The target is an iron-containing alcohol dehydrogenase from Lachnospiraceae.

Target sequence: MGYSLSVLTNRNQGIKAPIASESFYPQYAIVDPTLTWSMPADLTASAGIDVLSHAVEGYWSRLHQPICDVLAVYAAKLVLTNIRTVYKDPNNQAAREKMAAASLIAGLAFGQPKTTASHACSFPLTNLYHIPHGEACGLTLDFFIRLNGTKDFRTRELTSQLGFYDYEQFADAVQRLKRDLHLRTNLTDLHINEEKKEELIRLSHHANLKNNPVEVTDEDLRRLYDGLCD

Starting binder: MINLSLEYDKYEDENGNTVWEFYIKVEIVDGDHTKIFLIVIKLVNDNITVTVTSDDDDDDDDEEIKRLLARVGREIGKPLLPFFR

Computed backbone of the complex, before any changes:
């Protein structure tokens, strides 16, 4: 089923929907969309995963907006089809430009919808364990694809629009992408004990968690961190 | 730091064609220096037209950025075209 865009239009002035994109993540955690479309020669794996997570989360956010939905799908497609090329060959100008476009488009796509559970859970990973921001988002993204995919029609719609058979295939693709880009897939080497897992759960209650289309419980967060840390 | 905004307008041209225009302001802040680019994406029928301007026309260094933003503007226009004609 395709998405039907419904835009309220004032026939005399049109609709003005300003979208602000802010880059205030900790410096070691975030590759700012700016770096990708100010013609960077060296787009990193962490930056590309962050762009993907912005697009995906903007689409399924409770604050979604029809123009942002269209942009989110396209940005995600651009990342999924170009990021390995840029990673392996930073001098590929065509792929770099597609990734720069993806970065800007994703910024527009999530500016009004904001981010959701994947970003909410990534912040304590960056702040406490110094994992780059995009890499931290990648650690949590496939979990929330599965969680949201079980109950949320929009997550399933996004999955189909990206060309995946189902949300499990999408989540698996994100896991494979992390491996191909030499990004973390777990936290087992950090030896995070039960007390520290409880701290991560508490700190995951960032405001963005409320934007997730599916309610995220402490049981869900415990499953997330048990899966990453064990 | 980059601040983004998106505005858009809908109108009919002199030939009765529906026109959608998207205005993307890209504000680049580097310390005390601020540079502003405006990407205008015009969708008419099956056509995408992109123009990029900056707040300082005398800065030759901006021309490479404007060319990049024009290509990016075309990428933005592509997914919008089926929905806004």
């Amino acid at each position: 089923m395709g998405y039907s865009l419904s835009v309220l239009t004032n026939r005399n002035q049109g609709i003005k929907a300003p979208i602000a994109s802010e880059s205030f993540y900790p410096q070691y955690a975030i590759v700012d969309p700016t770096l990708t479309w100010s013609m960077p020669a060296d787009l990193t794996a962490s930056a590309g995963i962050d762009v993907l997570s912005h697009a995906v989360e903007g689409y399924w956010s409770r604050l979604h907006q029809p123009i942002c939905d269209v942009l989110a799908v396209y940005a995600a497609k651009l990342v999924l089809t170009n990021i390995r090329t840029v990673y392996k060959d930073p001098n590929n100008q065509a792929a770099r430009e597609k990734m720069a476009a993806a970065s800007l488009i994703a910024g527009l796509a999530f500016g009004q919808p904001k981010t959701t559970a994947s970003h909410a859970c990534s912040f304590p990973l960056t702040n406490l364990y110094h994992i780059p921001h995009g890499e931290a988002c990648g650690l949590t993204l496939d979990f929330f694809i599965r969680l949201n995919g079980t109950k949320d029609f929009r997550t399933r719609e996004l999955t189909s629009q990206l060309g995946f058979y189902d949300y499990e295939q999408f989540a698996d693709a994100v896991q494979r992408l992390k491996r191909d880009l030499h990004l973390r897939t777990n936290l087992t080497d950090l030896h995070i004990n039960e007390e520290k897992k409880e701290e991560l759960i508490r700190l995951s209650h960032h405001a963005n968690l409320k934007n997730n289309p599916v309610e995220v419980t402490d049981e869900d967060l415990r499953r997330l961190y048990d899966g990453l840390c064990d | 730091m980059i601040n983004l905004s998106l505005e858009y307008d809908k109108y009919e041209d002199e030939n009765g064609n529906t026109v959608w225009e998207f205005y993307i302001k890209v504000e680049i802040v580097d310390g005390d220096h601020t540079k502003i680019f405006l990407i205008v994406i015009k969708l008419v029928n099956d056509n995408i037209t992109v123009t990029v301007t900056s707040d300082d026309d005398d800065d030759d260094d901006d021309e490479e950025i404007k060319r990049l933003l024009a290509r990016v503007g075309r990428e933005i226009g592509k997914p919008l075209l089926p929905f806004f004609r």

All structures and binding effects here are computed and would need confirming by experiment.

## Step 1: Positions 6, 9 and 68

Q: The binder mutations are leucine 6 to methionine, aspartate 9 to glutamate and leucine 68 to histidine. Leu6 grazes target Ile67 and Leu108, Asp9 has no lasting contact, and helical Leu68 meets target Trp37 and Glu97. How does the variant fare?

A: Better, by prediction, so it becomes the incumbent, the design that subsequent mutations build on. In a shifted pose, Met6 reaches target Leu71, Glu9 hydrogen-bonds to target Asn10, and His68 to the target's Ile30 backbone. Longer reach and new polar pairings may both help.

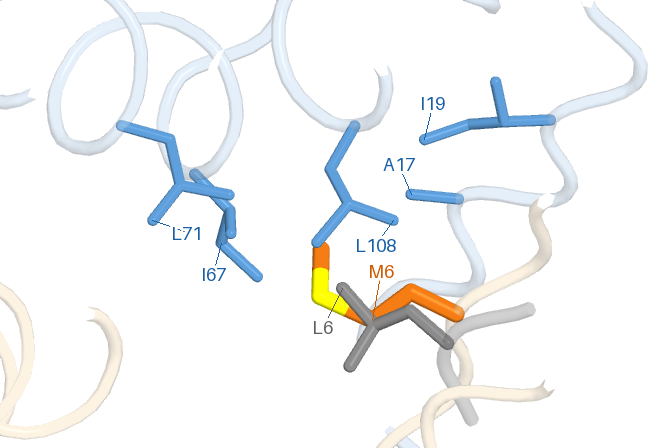
Leucine 6 to methionine near target Ile67, Leu71 and Leu108, with the old side chain gray, the new orange and target residues blue. Throughout, dashed lines are the polar contacts of just the one model drawn; the description keeps to bonds found in a majority of the models.

## Step 2: Positions 7, 10 and 80

Q: Glu7 brushes target Gln13 and Lys16, Lys10 is free, and Leu80 rests on target Val70 and Leu71. If the incumbent acquires glutamate 7 to alanine, lysine 10 to glutamate and leucine 80 to phenylalanine, where does predicted binding go?

A: Probably nowhere, and the incumbent stays. Phe80 adds target Ile67 and Glu10 hydrogen-bonds to target Thr9, but packing lost at target Val31 and Pro66 may offset this.

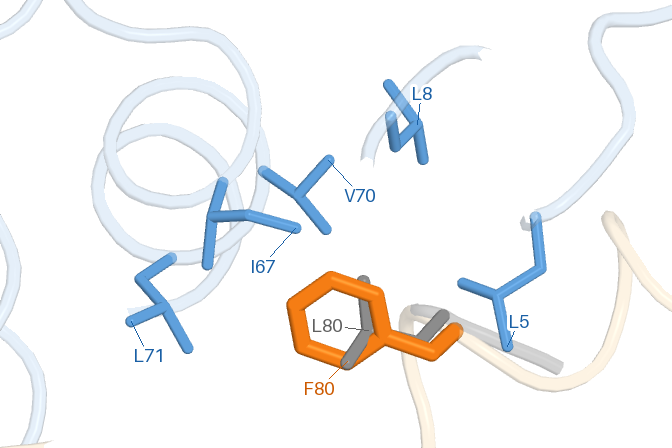
Leucine 80 to phenylalanine near target Ile67, Val70 and Leu71.

## Step 3: Positions 51, 65 and 69

Q: Thr51 skims target Tyr3, while Ile65 and Leu69 cover target Val31. True or false: threonine 51 to valine, isoleucine 65 to arginine and leucine 69 to serine favor predicted binding.

A: False; they strongly disfavor it, and no reliable pose emerges. Charged arginine and small, polar serine are probably poor covers for a hydrophobic patch.

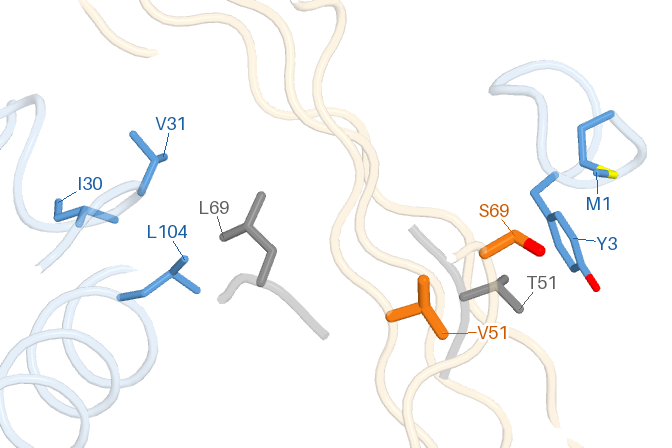
Leucine 69 to serine and threonine 51 to valine, overlaid on the earlier pose near target Tyr3, Ile30 and Val31.

## Step 4: Positions 1, 22 and 38

Q: Met1, Phe22 and Leu38 only graze target Gln27, Ile67 and Tyr3, respectively. Which way does predicted affinity move with methionine 1 to alanine, phenylalanine 22 to glutamate and leucine 38 to phenylalanine?

A: It stays put. Ala1 makes a backbone hydrogen bond to target Gln27, and the others make no lasting contact, suggesting peripheral positions.

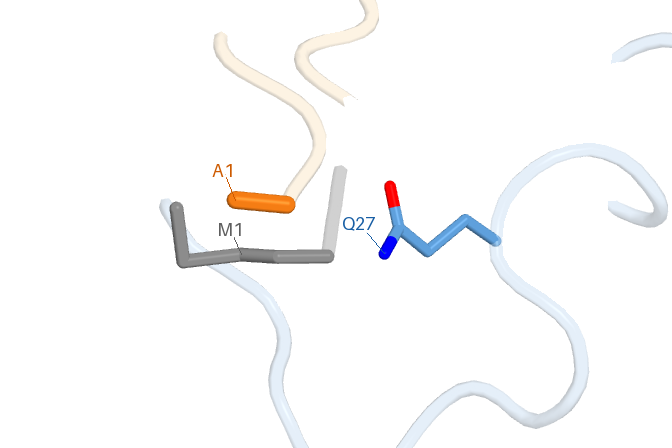
Methionine 1 to alanine beside target Gln27.

## Step 5: Positions 3, 72 and 76

Q: Asn3 brushes target Ile19. On the binder helix, Val72 meets target Ala101 and Leu104, and Ile76 meets target Ile105. How does asparagine 3 to arginine, with valine 72 to leucine and isoleucine 76 to valine, fare?

A: It is predicted to fare better and becomes the incumbent. Arg3 is unengaged, but Leu72 adds target Ile30 and Ala100, and Val76 adds target Leu104 and Leu108. Enlarging one side chain while trimming its neighbor a turn away may fit this nonpolar surface more closely.

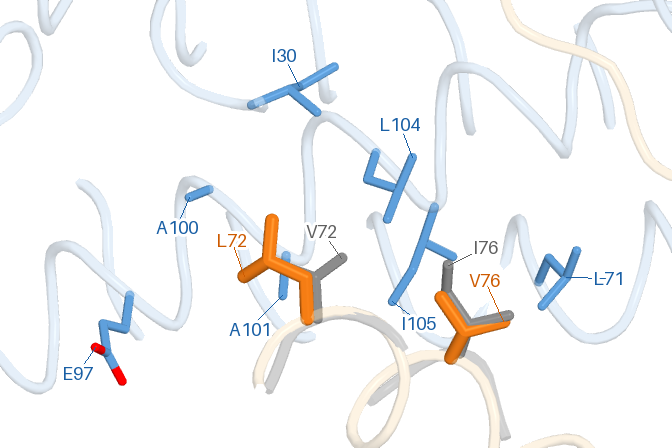
Valine 72 to leucine and isoleucine 76 to valine near target Ile30, Ala101, Leu104 and Ile105.

## Step 6: Positions 1, 10 and 30

Q: Met1 skims target Glu22 and Gln27; Lys10 and Asp30 have no stable partners. Given methionine 1 to glycine, lysine 10 to valine and aspartate 30 to arginine, where would predicted binding go?

A: Sharply downward. Arg30 grazes target Asp32 and Leu35, the pose shifts, and binder Leu4 loses target Gly107 and Leu108. That lost packing may matter, but the mutated residues' own contacts explain little.

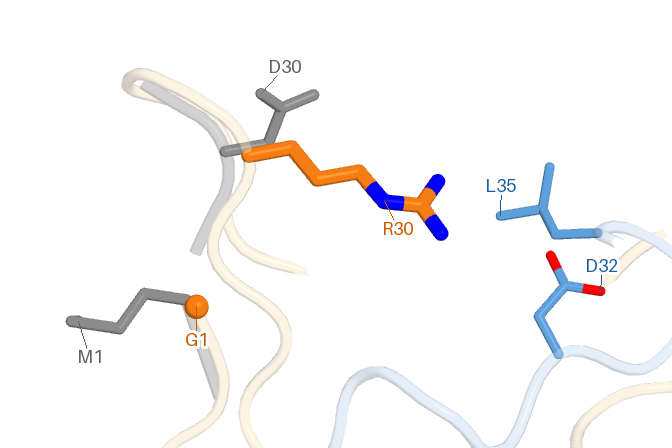
Methionine 1 to glycine and aspartate 30 to arginine, with target Asp32 and Leu35, the old binder overlaid on the new pose.

## Step 7: Positions 1, 2 and 67

Q: Beside the lightly engaged Met1, Ile2 lies against target Gln27; Arg67 is free. True or false: methionine 1 to glycine, isoleucine 2 to valine and arginine 67 to glutamate favor predicted binding.

A: False; it falls steeply. The binder adopts a different pose, with none of these positions holding the target. Ile2 may help locate the first strand, though the charge reversal could also contribute.

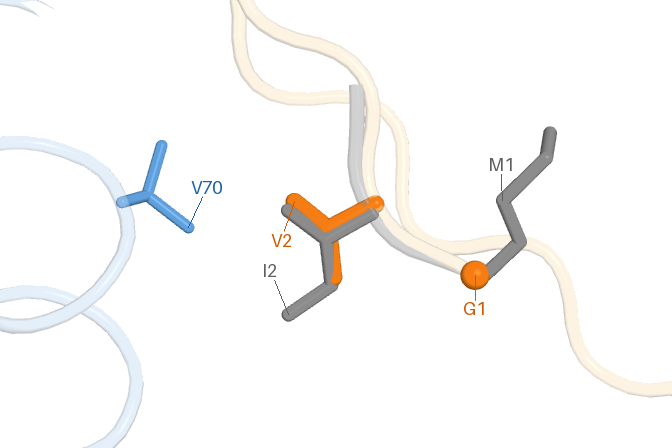
Isoleucine 2 to valine and methionine 1 to glycine, with target Val70, the old binder overlaid on the new pose.

## Step 8: Positions 2, 9 and 75

Q: Ile2 touches target Gln27, and Glu9 now salt-bridges target Arg11. Glu75 pairs with target Lys98, hydrogen-bonds to target Tyr74 and touches target Ala101. Which way does predicted affinity move with isoleucine 2 to methionine, glutamate 9 to tyrosine and glutamate 75 to leucine?

A: Far downward. Met2 moves to target Ile30 and Asp32, Tyr9 makes only glancing contact, and Leu75 keeps just target Ala101. Removing the acidic partners of basic target residues is a likely cost.

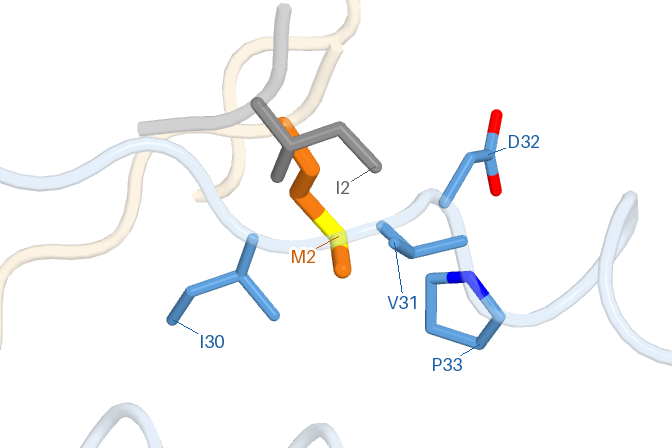
Isoleucine 2 to methionine near target Ile30 and Asp32, the old binder overlaid on the new pose.

## Step 9: Positions 1, 38 and 68

Q: Met1 is peripheral, and Leu38 brushes target Ser4. His68 hydrogen-bonds to the target backbone at Ala29 and Ile30 and contacts target Val31 and Pro33. How does methionine 1 to glycine, with leucine 38 to isoleucine and histidine 68 to threonine, fare?

A: About equally, by prediction. None of the new residues holds a contact, so the histidine's hydrogen bonds look dispensable. Gly1 seems tolerable too, pointing to its companions in steps 6 and 7.

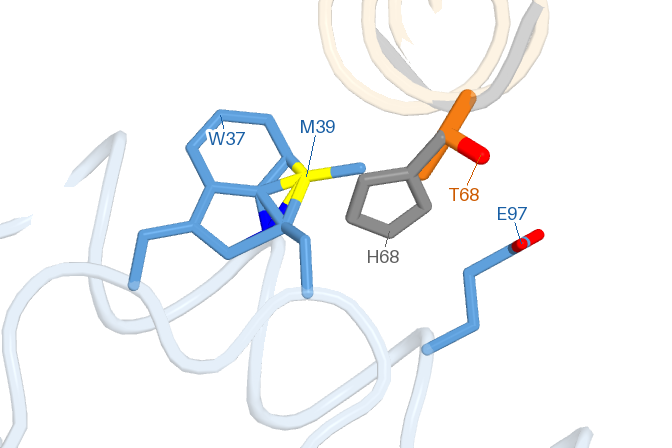
Histidine 68 to threonine, with target Trp37, Met39 and Glu97, the old binder overlaid on the new pose.

## Step 10: Positions 1, 8 and 65

Q: Met1 makes glancing contact, Tyr8 lies on target Gly14, Ile15 and Ile67, and Ile65 covers target Val31. With methionine 1 to glutamate, tyrosine 8 to threonine and isoleucine 65 to phenylalanine, where would predicted binding go?

A: Steeply down, leaving no trustworthy pose. Threonine probably cannot span the surface the ring covered, and phenylalanine may crowd target Val31.

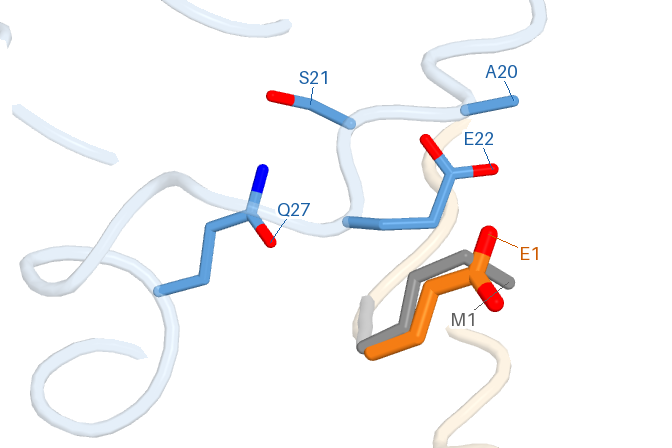
Methionine 1 to glutamate, overlaid on the earlier pose near target Glu22 and Gln27.

## Step 11: Positions 21, 57 and 64

Q: Glu21 grazes target Arg11, while loop residue Asp57 and helical Glu64 are free. True or false: glutamate 21 to aspartate, aspartate 57 to serine and glutamate 64 to leucine favor predicted binding.

A: False; it is essentially unaffected. None of the replacements engages the target, which probably explains the indifference.

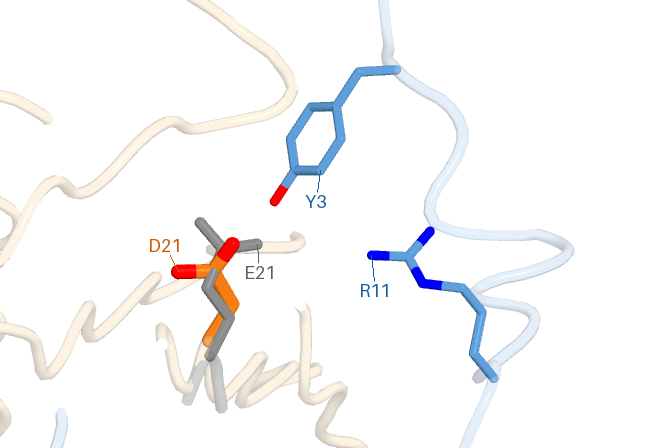
Glutamate 21 to aspartate near target Tyr3 and Arg11.

## Step 12: Positions 3, 7 and 68

Q: Arg3 is free, Glu7 rests on target Leu8, and His68 sits along target Ala29 to Pro33. Which way does predicted affinity move with arginine 3 to asparagine, glutamate 7 to aspartate and histidine 68 to leucine?

A: Nowhere much. Asp7 lets go, and Leu68 meets target Pro33 and Glu97. That Asn3 and Leu68 can return suggests the earlier gains came mainly from their companion mutations.

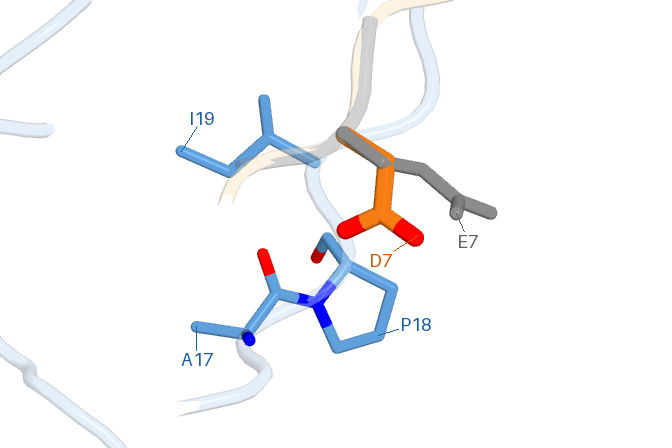
Glutamate 7 to aspartate near target Ala17, Pro18 and Ile19, the old binder overlaid on the new pose.

## Step 13: Positions 1, 72 and 75

Q: Met1 is peripheral, Leu72 nestles among target Ile30, Ala100, Ala101 and Leu104, and Glu75 engages target Tyr74 and Lys98. How does methionine 1 to tyrosine, with leucine 72 to phenylalanine and glutamate 75 to phenylalanine, fare?

A: Far worse in the prediction, with no dependable pose. A ring may overfill the site at 72, and Phe75 cannot form a salt bridge.

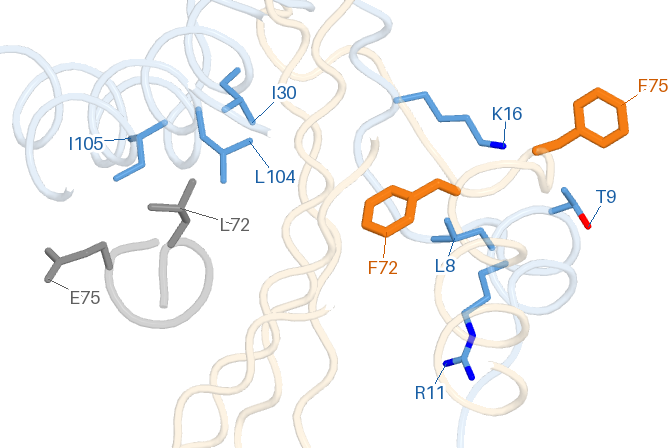
Glutamate 75 to phenylalanine and leucine 72 to phenylalanine, overlaid on the earlier pose, with target Ile30, Leu104 and Ile105.

## Step 14: Positions 1, 23 and 57

Q: Met1 and Asp57 contribute little contact, but Tyr23 lies against target Leu8 and hydrogen-bonds to target Arg11. Given methionine 1 to glycine, tyrosine 23 to aspartate and aspartate 57 to leucine, where would predicted binding go?

A: It stays about flat. The pose shifts and Asp23 finds no partner, so the tyrosine's contacts appear optional.

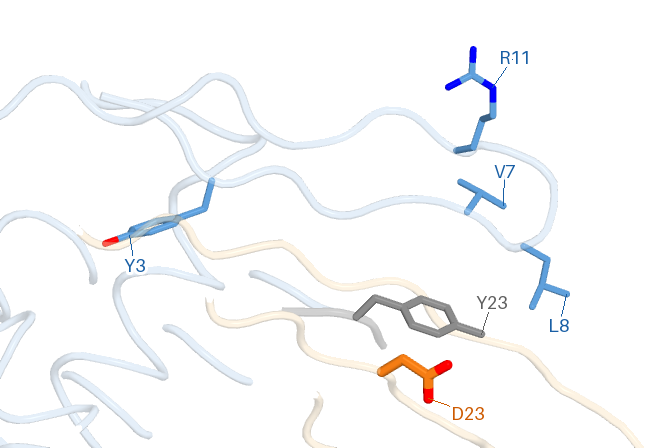
Tyrosine 23 to aspartate near target Leu8 and Arg11.

## Step 15: Positions 40, 51 and 80

Q: Strand residues Val40 and Thr51 have no lasting target contact, and Leu80 touches target Leu71. True or false: valine 40 to glutamate, threonine 51 to valine and leucine 80 to isoleucine favor predicted binding.

A: False; they disfavor it. Ile80 keeps target Leu71 in a shifted pose, and the others remain unengaged, so contacts give no clear explanation. Glu40 might disturb the binder's own fold.

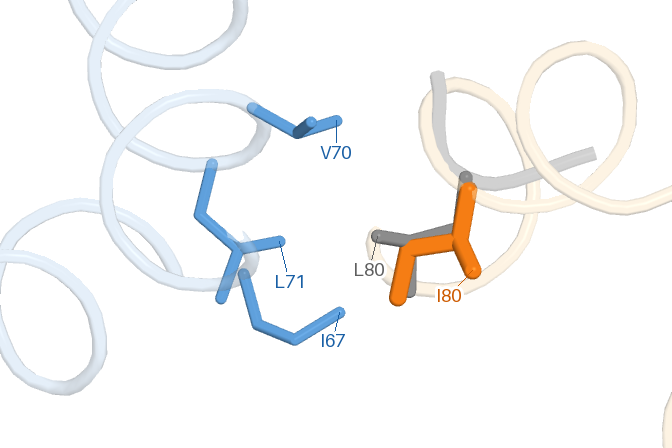
Leucine 80 to isoleucine near target Ile67, Val70 and Leu71.

## Step 16: Positions 4, 7 and 71

Q: Leu4 sits among target Ile19, Leu104, Gly107 and Leu108, Glu7 touches target Leu8, and Arg71 salt-bridges target Glu97. Which way does predicted affinity move with leucine 4 to serine, glutamate 7 to phenylalanine and arginine 71 to lysine?

A: Sharply downward. Phe7 and Lys71 keep their partners, while Ser4 only skims its surroundings. Emptying that hydrophobic site is the likeliest cause.

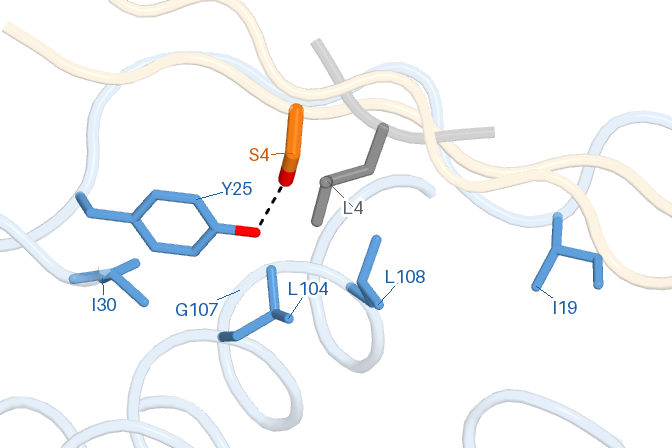
Leucine 4 to serine among target Ile19, Leu104, Gly107 and Leu108.

## Step 17: Positions 8, 38 and 40

Q: Tyr8 covers target Gly14, Ile15 and Ile67, Leu38 brushes target Ser4, and Val40 is unengaged. How does tyrosine 8 to phenylalanine, with leucine 38 to glutamate and valine 40 to tryptophan, fare?

A: About equally, by prediction. Phe8 keeps target Ile67 and picks up target Thr9 and Asn10, while the others stay clear. Together with step 10, this suggests the ring matters more than its hydroxyl.

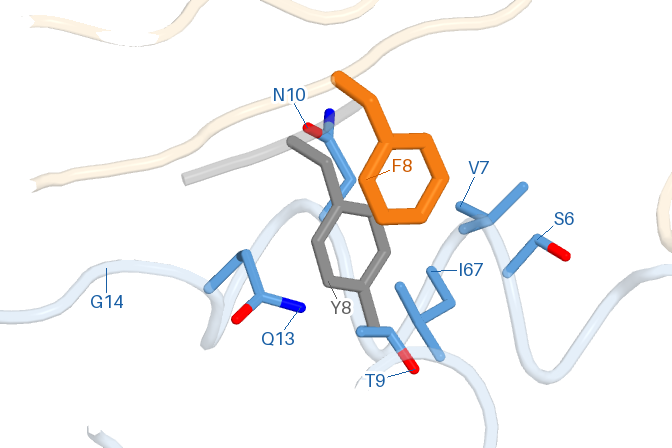
Tyrosine 8 to phenylalanine near target Thr9, Asn10 and Ile67.

## Step 18: Positions 5, 78 and 79

Q: Ser5 grazes target Ala17 and Leu108, Lys78 sits near the like-charged target Lys98, and Pro79 rests on target Tyr74. With serine 5 to leucine, lysine 78 to aspartate and proline 79 to leucine, where would predicted binding go?

A: Far downward. Asp78 gains no partner, and although Leu79 adds target Val70 and Leu71, the pose shifts and contacts with target Gln27, Ile30 and Val31 are lost. Replacing proline may reshape the helix, outweighing the local gain.

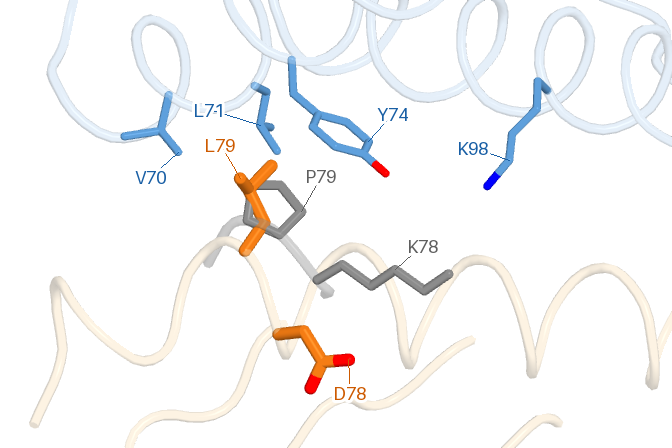
Proline 79 to leucine and lysine 78 to aspartate near target Val70, Tyr74 and Lys98.

## What this target wants

The best design carries the mutations from steps 1 and 5, and is predicted to bind far better than the start.

Final binder: MIRLSMEYEKYEDENGNTVWEFYIKVEIVDGDHTKIFLIVIKLVNDNITVTVTSDDDDDDDDEEIKRHLARLGREVGKPLLPFFR

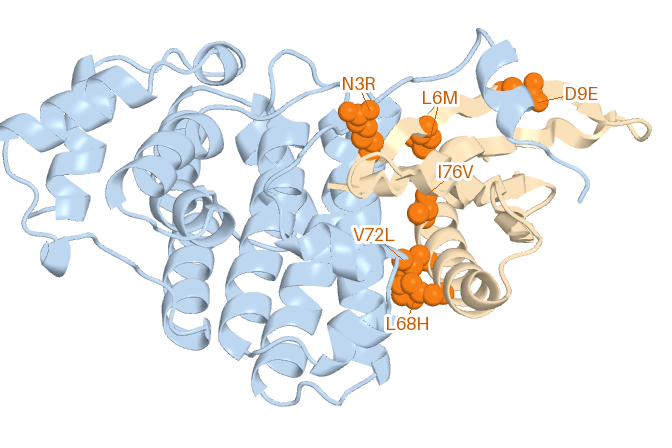
The final complex, with the target pale blue, the binder pale orange and side chains changed from the start as orange spheres.

Since mutations came in groups, individual roles remain inferences. The predictions favor medium-sized aliphatic side chains against the target's nonpolar face: binder Leu4, Met6, Leu72 and Val76 over target Ala100 to Leu108, and binder Ile65 and Leu69 beside target Val31 and Ile30. They also favor an aromatic ring at binder position 8 against target Ile67, and keeping binder Ile2 and Pro79.

Among the polar contacts, they favor complementary charges, with binder Glu75 facing target Lys98, Glu9 facing target Arg11, and Arg71 facing target Glu97. Binder positions 1, 23, 38, 57 and 68 appear forgiving.

The changes to avoid, by these predictions, are small polar residues at binder positions 4, 8 or 69, bulky ones at 65 or 72, and hydrophobic replacements for Glu75.